Point mutations in a minibinder designed against Stage 0 sporulation protein M

The target was Stage 0 sporulation protein M from Planococcaceae. Its site consisted mainly of strands bearing both acidic and hydrophobic side chains, together with nearby loops and the N-terminal segment. All structures and binding outcomes described here were predicted by computation, and none came from an assay.

Target sequence: MGFRKFLSSIGIGSMSVETVVETPNVEAGDPLLGSIYIEDNGSEQEIEFIELIVLKRLERYSEYSDFEVVDKTVTKQTLEVAAGFNSKNSHILDFQLVPDERWQTEQENEKLILRTVVHILNGVDCSDEDEITYTQMERDR

Starting sequence of the 67-residue minibinder: PSIEEMLEAIRELKELVPPEKREIVERIEREVLEIGEVDEEREPELYINAHWLYKQAVRVYFESKLQ

In silico complex, binder last:
Amino acid sequence: MGFRKFLSSIGIGSMSVETVVETPNVEAGDPLLGSIYIEDNGSEQEIEFIELIVLKRLERYSEYSDFEVVDKTVTKQTLEVAAGFNSKNSHILDFQLVPDERWQTEQENEKLILRTVVHILNGVDCSDEDEITYTQMERDR
Amino acid sequence: PSIEEMLEAIRELKELVPPEKREIVERIEREVLEIGEVDEEREPELYINAHWLYKQAVRVYFESKLQ
């Protein structure tokens, strides 16, 4: 499934989102920067709002050998969308998130994930996920 | 997505971007290909870097459409 499938005859008039994180390896004191690219795909759907969610994801096998994924949200930010943002073409929204010590992963099999959720009025939300890292400085500044 | 899926997407994007942007996408393709030849388990941060590179190609595409 290459990128072209979002632009060709997949037969779905649904909105899609691609989040581009510019600073995926975040150090304490620096913001997480990026942009959100939204393609209408002819859907003409209206965006209600956008959420940026930073979560910790732990992937493990339970005592019963079931594979499980446990997500814990550590930061959530709402981006309001200006009126008229629902054009028939692509849109770009820039963002920044300020990290804090909660972003520090605490277990070996724990990942830090940025999830972007586009909440669609009277429709199915779309989302994208990006793995990021957070490093606390261990030296005195 | 897997690194192989990223490479497939980058190759499609290379054909979609304007000619003046093709060299940038080709360079991204080469960098991701080089990462894919390394054992990901040994250097887990390489996956994040490959994914970041792939998203740079996606950005080139979207920005070329928007002027």

In the starting model, the binder's third helix lay across the target's strands, while its first helix met the N-terminal segment. Each candidate carried one mutation and was compared with the parent sequence, meaning the best design up to that point.

The first candidate carried P1→M, at an N-terminal loop position with no steady target contact. It ranked better and became the parent sequence. The methionine made no steady contact either, but binder L13 and Y61 shifted from target F3 to F6, binder L16 reached target L7, and binder E12 lost its hydrogen bond to the target F3 backbone. Any benefit was probably indirect.

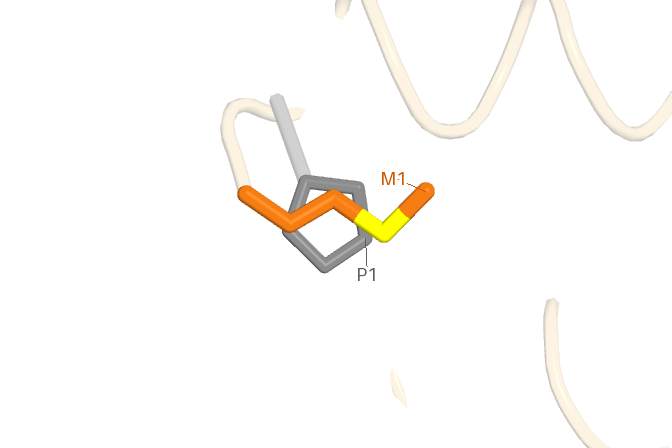
Close-up of P1→M, with the old side chain gray and the new one orange; target residues, blue in other close-ups, are too distant to be drawn. Only one of the repeated predictions is pictured each time, with dashes for its possible hydrogen bonds; the text goes by what most predictions agree on, which may be fewer bonds.

E12→R changed a first-helix glutamate that lay against target R4 and F6 and hydrogen-bonded to the backbone of target L7. Predicted binding was weaker. The arginine touched target F3 instead, and other binder contacts with target F6 and L7 disappeared. A positive charge may have been unwelcome near target R4 and K5.

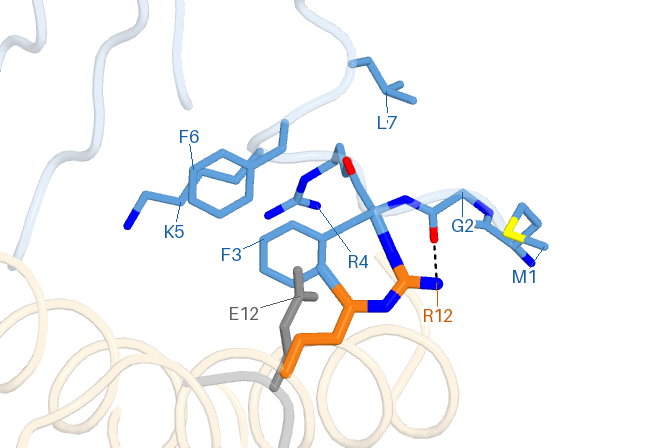
E12→R beside target residues M1 to L7.

In the third helix, I48→E replaced an isoleucine resting on target P24 and E131. The candidate was a poorer predicted binder. The glutamate lost the proline contact and sat close to target E131, suggesting both poorer nonpolar packing and repulsion between like charges.

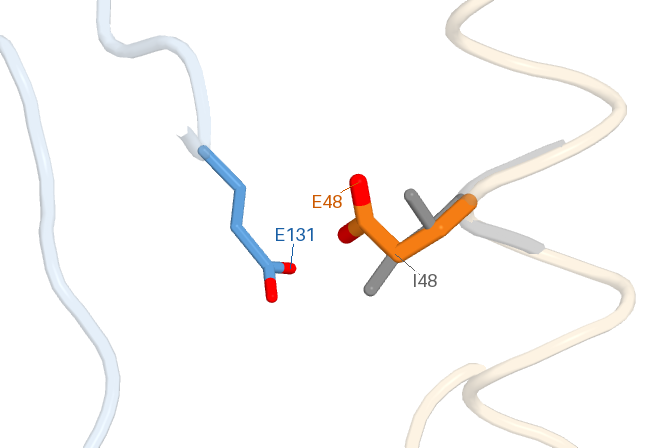
I48→E near target E131, with the old binder superimposed on the new pose.

K65→L altered a third-helix lysine that only grazed target E39. The mutation was predicted to be harmless, though it was not retained. The leucine lightly touched target E39 and S90, so the lysine's charge apparently contributed little.

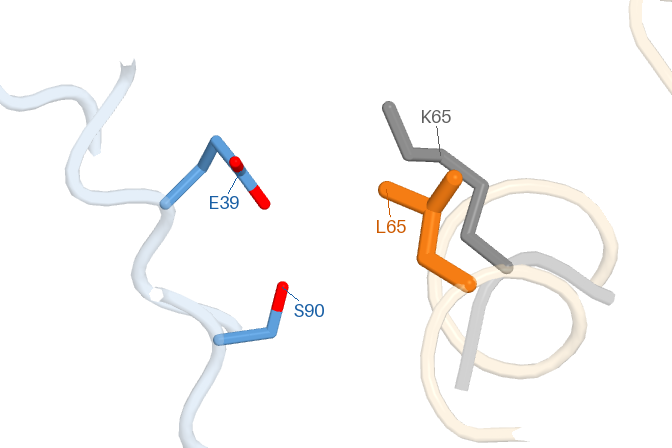
K65→L with target E39 and S90.

Binder Y54, in the third helix, had marginal contact with target F6 before the mutation Y54→R. Predicted affinity decreased sharply. The arginine formed a salt bridge with target E18, while binder Y61 lost its contact with target F6. The new charge pair seemingly could not make up for removing the aromatic ring.

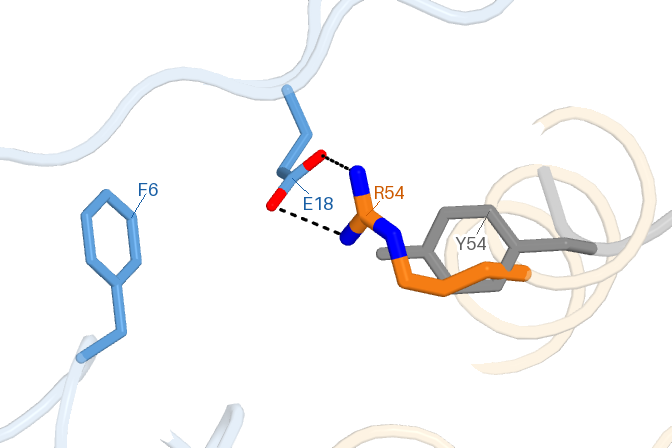
Y54→R with target F6 and E18.

K55→N replaced a third-helix lysine that formed salt bridges with target E18, D128 and D130, hydrogen-bonded to the target T19 backbone and lay against target V20. The candidate ranked far worse. It could not be placed on the target with confidence, plausibly because a short, neutral asparagine could neither span the acidic cluster nor offset its charge.

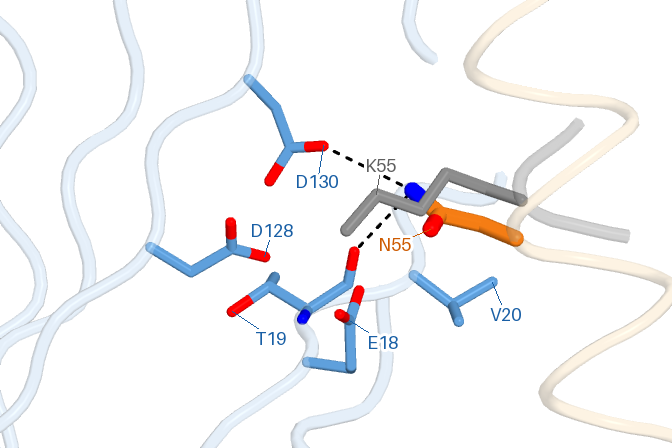
K55→N with target E18, T19, V20, D128 and D130.

One helical turn away, H51→K changed a histidine that rested against target D130. Predicted binding was much weaker. The lysine only brushed target E129 and D130 and formed no salt bridge, so the ring's packing may have been given up for nothing in return.

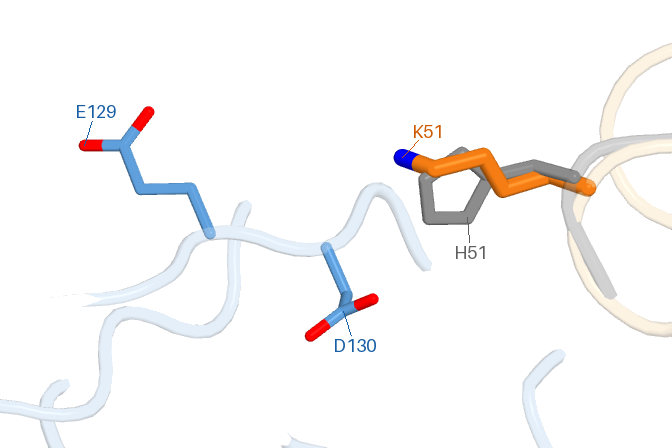
H51→K with target E129 and D130.

N49→Y exchanged a third-helix asparagine that scarcely reached target N25. The candidate was a far better predicted binder and became the parent sequence. The tyrosine had no steady target contact, and binder H51 loosened from target D130, so the contacts did not explain the gain. An effect on the binder's own fold was possible, since asparagine is a poor helix former.

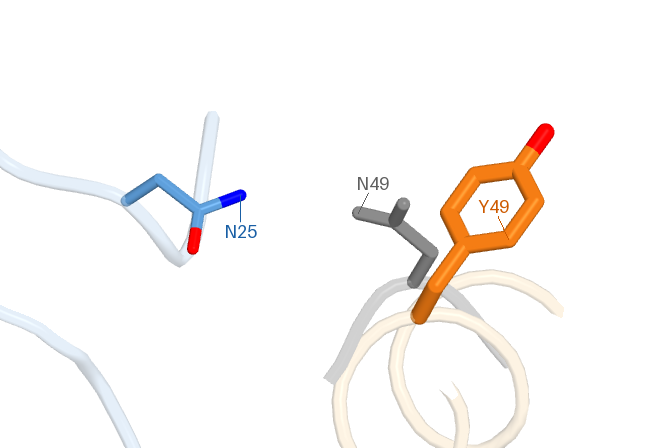
N49→Y with target N25.

In this parent sequence, binder H51 only skimmed target E129 and D130, and the next mutation was H51→N. The candidate ranked worse. The asparagine hydrogen-bonded to target D130, but binder R59 lost contact with target V20. As with lysine, the histidine's shape may have mattered more than polar pairing.

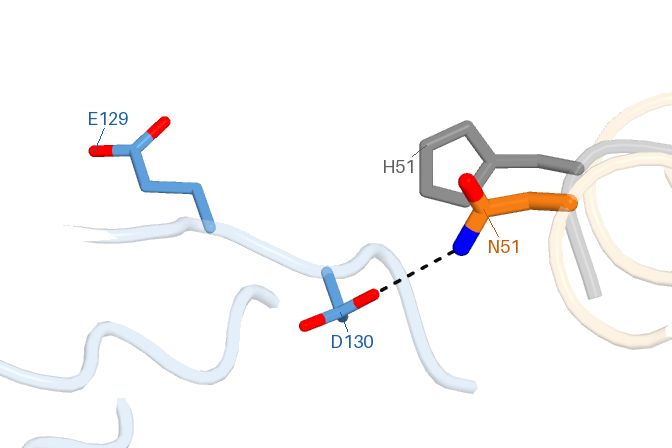
H51→N with target E129 and D130.

I48→V removed one carbon from the side chain lying on target P24 and E131. Predicted affinity decreased greatly. Valine still touched both residues, leaving the size of the loss unexplained, although its fit may have been looser.

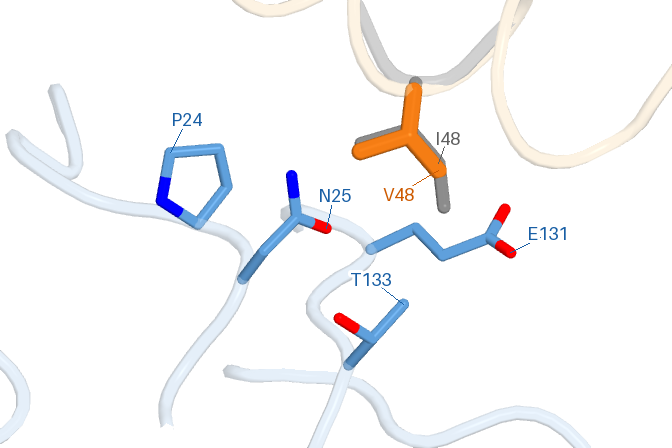
I48→V with target P24, N25, E131 and T133.

F62→I replaced a third-helix ring that covered target E18, Y37 and E39. The mutation was predicted to be very harmful. Isoleucine kept target E18 and Y37 but no longer reached E39, suggesting that a broad, flat ring suited this strand surface better than a smaller branched group.

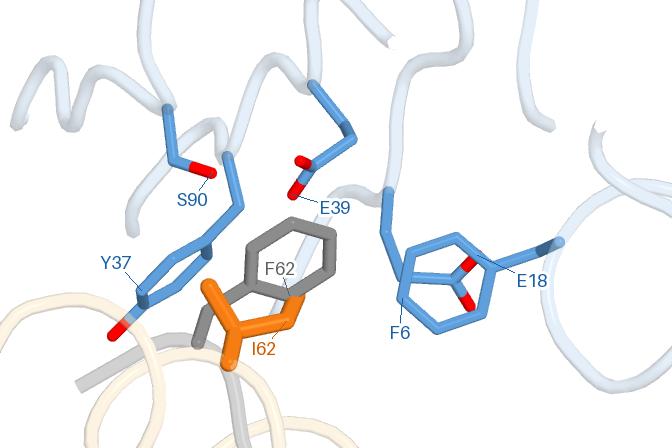
F62→I with target F6, E18, Y37, E39 and S90.

I48→N put an amide in place of the isoleucine that contacted target P24 and E131. The candidate was a much poorer predicted binder. Only a faint contact with target E131 remained at this position. Taken with glutamate and valine, the result pointed to a need for both the size and the nonpolar character of isoleucine.

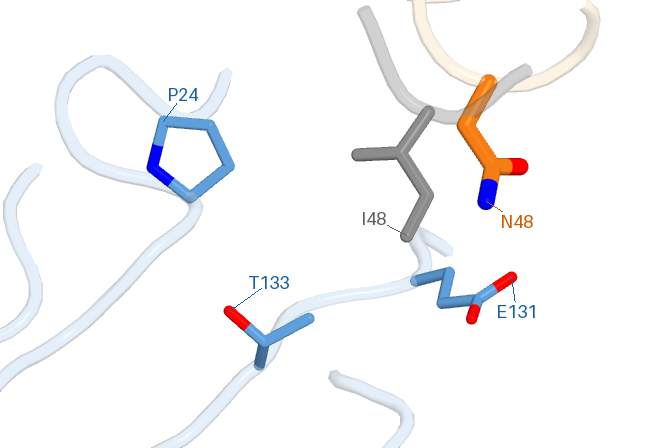
I48→N with target P24, E131 and T133.

E63→F changed a third-helix glutamate that leaned on target Y37 and hydrogen-bonded to it. The candidate ranked far worse. The phenylalanine lay against target I92 instead, and binder R59 lost target V20. The new hydrophobic contact probably did not compensate for the missing hydrogen bond.

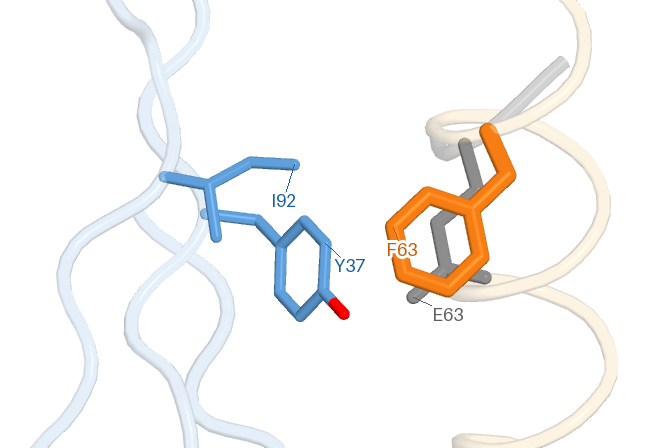
E63→F with target Y37 and I92.

E12→Q neutralized the first-helix glutamate, which in this parent sequence lay against target R4. Predicted affinity was essentially unchanged, and the glutamate was kept. The glutamine just grazed target F3. A negative charge thus appeared dispensable here, and the earlier arginine may have suffered from its positive charge or its bulk.

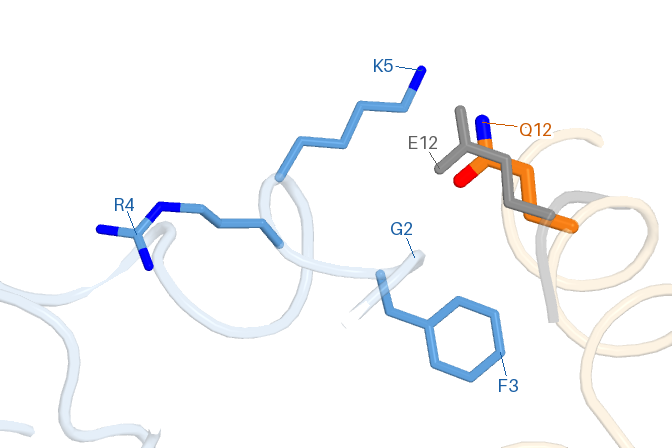
E12→Q with target G2, F3, R4 and K5.

E5→D shortened a first-helix glutamate that had no lasting contact with the target. The candidate ranked about the same and was not carried forward. The aspartate formed a salt bridge with target K5, which binder E8 and E12 now also touched. These peripheral contacts seemed to add little.

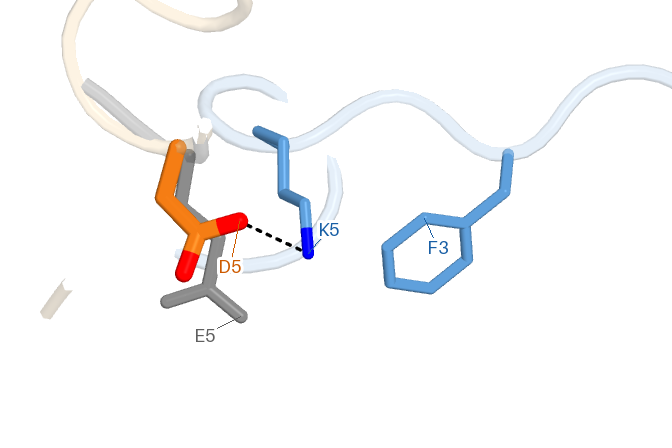
E5→D with target F3 and K5.

V58→R replaced a third-helix valine that sat against target E18. Predicted binding was weaker. The arginine kept that contact and added a salt bridge to the same residue, but binder W52 lost its hydrogen bond to the target E22 backbone. The longer side chain may have disturbed the seating of the helix.

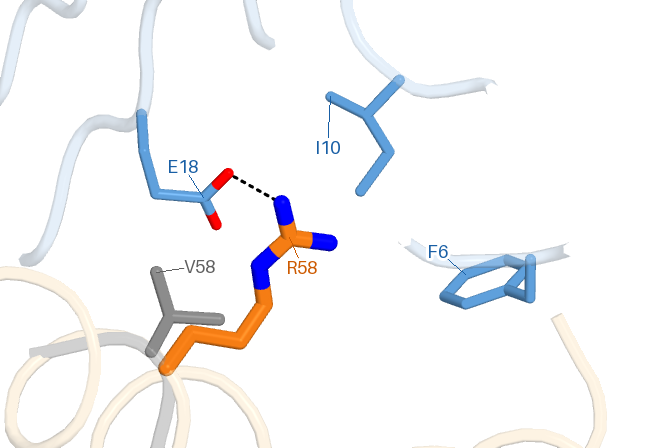
V58→R with target F6, I10 and E18.

F62→N substituted a small polar residue for the ring lying over target E18, Y37 and E39. Predicted affinity decreased steeply. No reliable bound arrangement emerged, so new contacts could not be assigned. Together with the isoleucine result, this suggested that the large aromatic face helped anchor the binder.

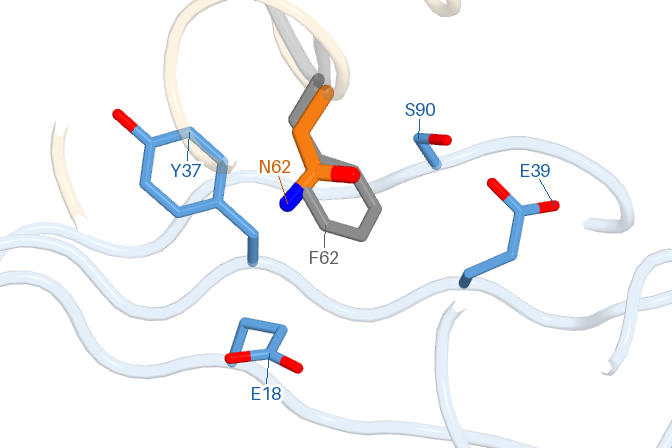
F62→N, superimposed on the earlier design's pose, with target E18, Y37, E39 and S90.

The best design overall combined P1→M and N49→Y. It ranked far better than the starting sequence, and its interface was predicted with confidence.

Final sequence: MSIEEMLEAIRELKELVPPEKREIVERIEREVLEIGEVDEEREPELYIYAHWLYKQAVRVYFESKLQ

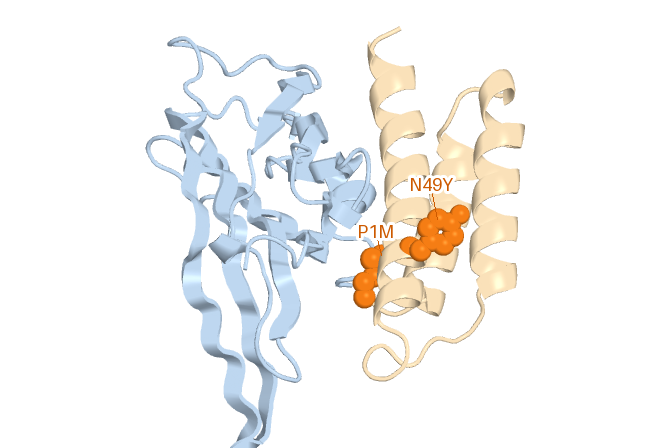
The final complex, with the target pale blue, the binder pale orange and the side chains that differ from the start shown as orange spheres.

The predictions favored an interface carried by the binder's third helix. Its key residues were a lysine at 55 reaching the acidic cluster of target E18, D128 and D130, an aromatic ring at 62 over target E18, Y37 and E39, an isoleucine at 48 against target P24 and E131, and a glutamate at 63 hydrogen-bonding to target Y37. Histidine at 51, tyrosine at 54 and a compact valine at 58 were also preferred to the replacements tried. Binder W52, R59 and L66 contacted the target in the final model but were never varied. Methionine at 1 and especially tyrosine at 49 were predicted to be helpful without steady target contact, while binder positions 5, 12 and 65 tolerated aspartate, glutamine and leucine, respectively.

The predictions disfavored smaller or polar side chains at binder positions 48 and 62, a short neutral residue at 55, phenylalanine at 63 and arginine at 12. Although the target's strands were acidic, additional basic residues at binder positions 51, 54 and 58 were all predicted to be harmful, even where they formed a new salt bridge.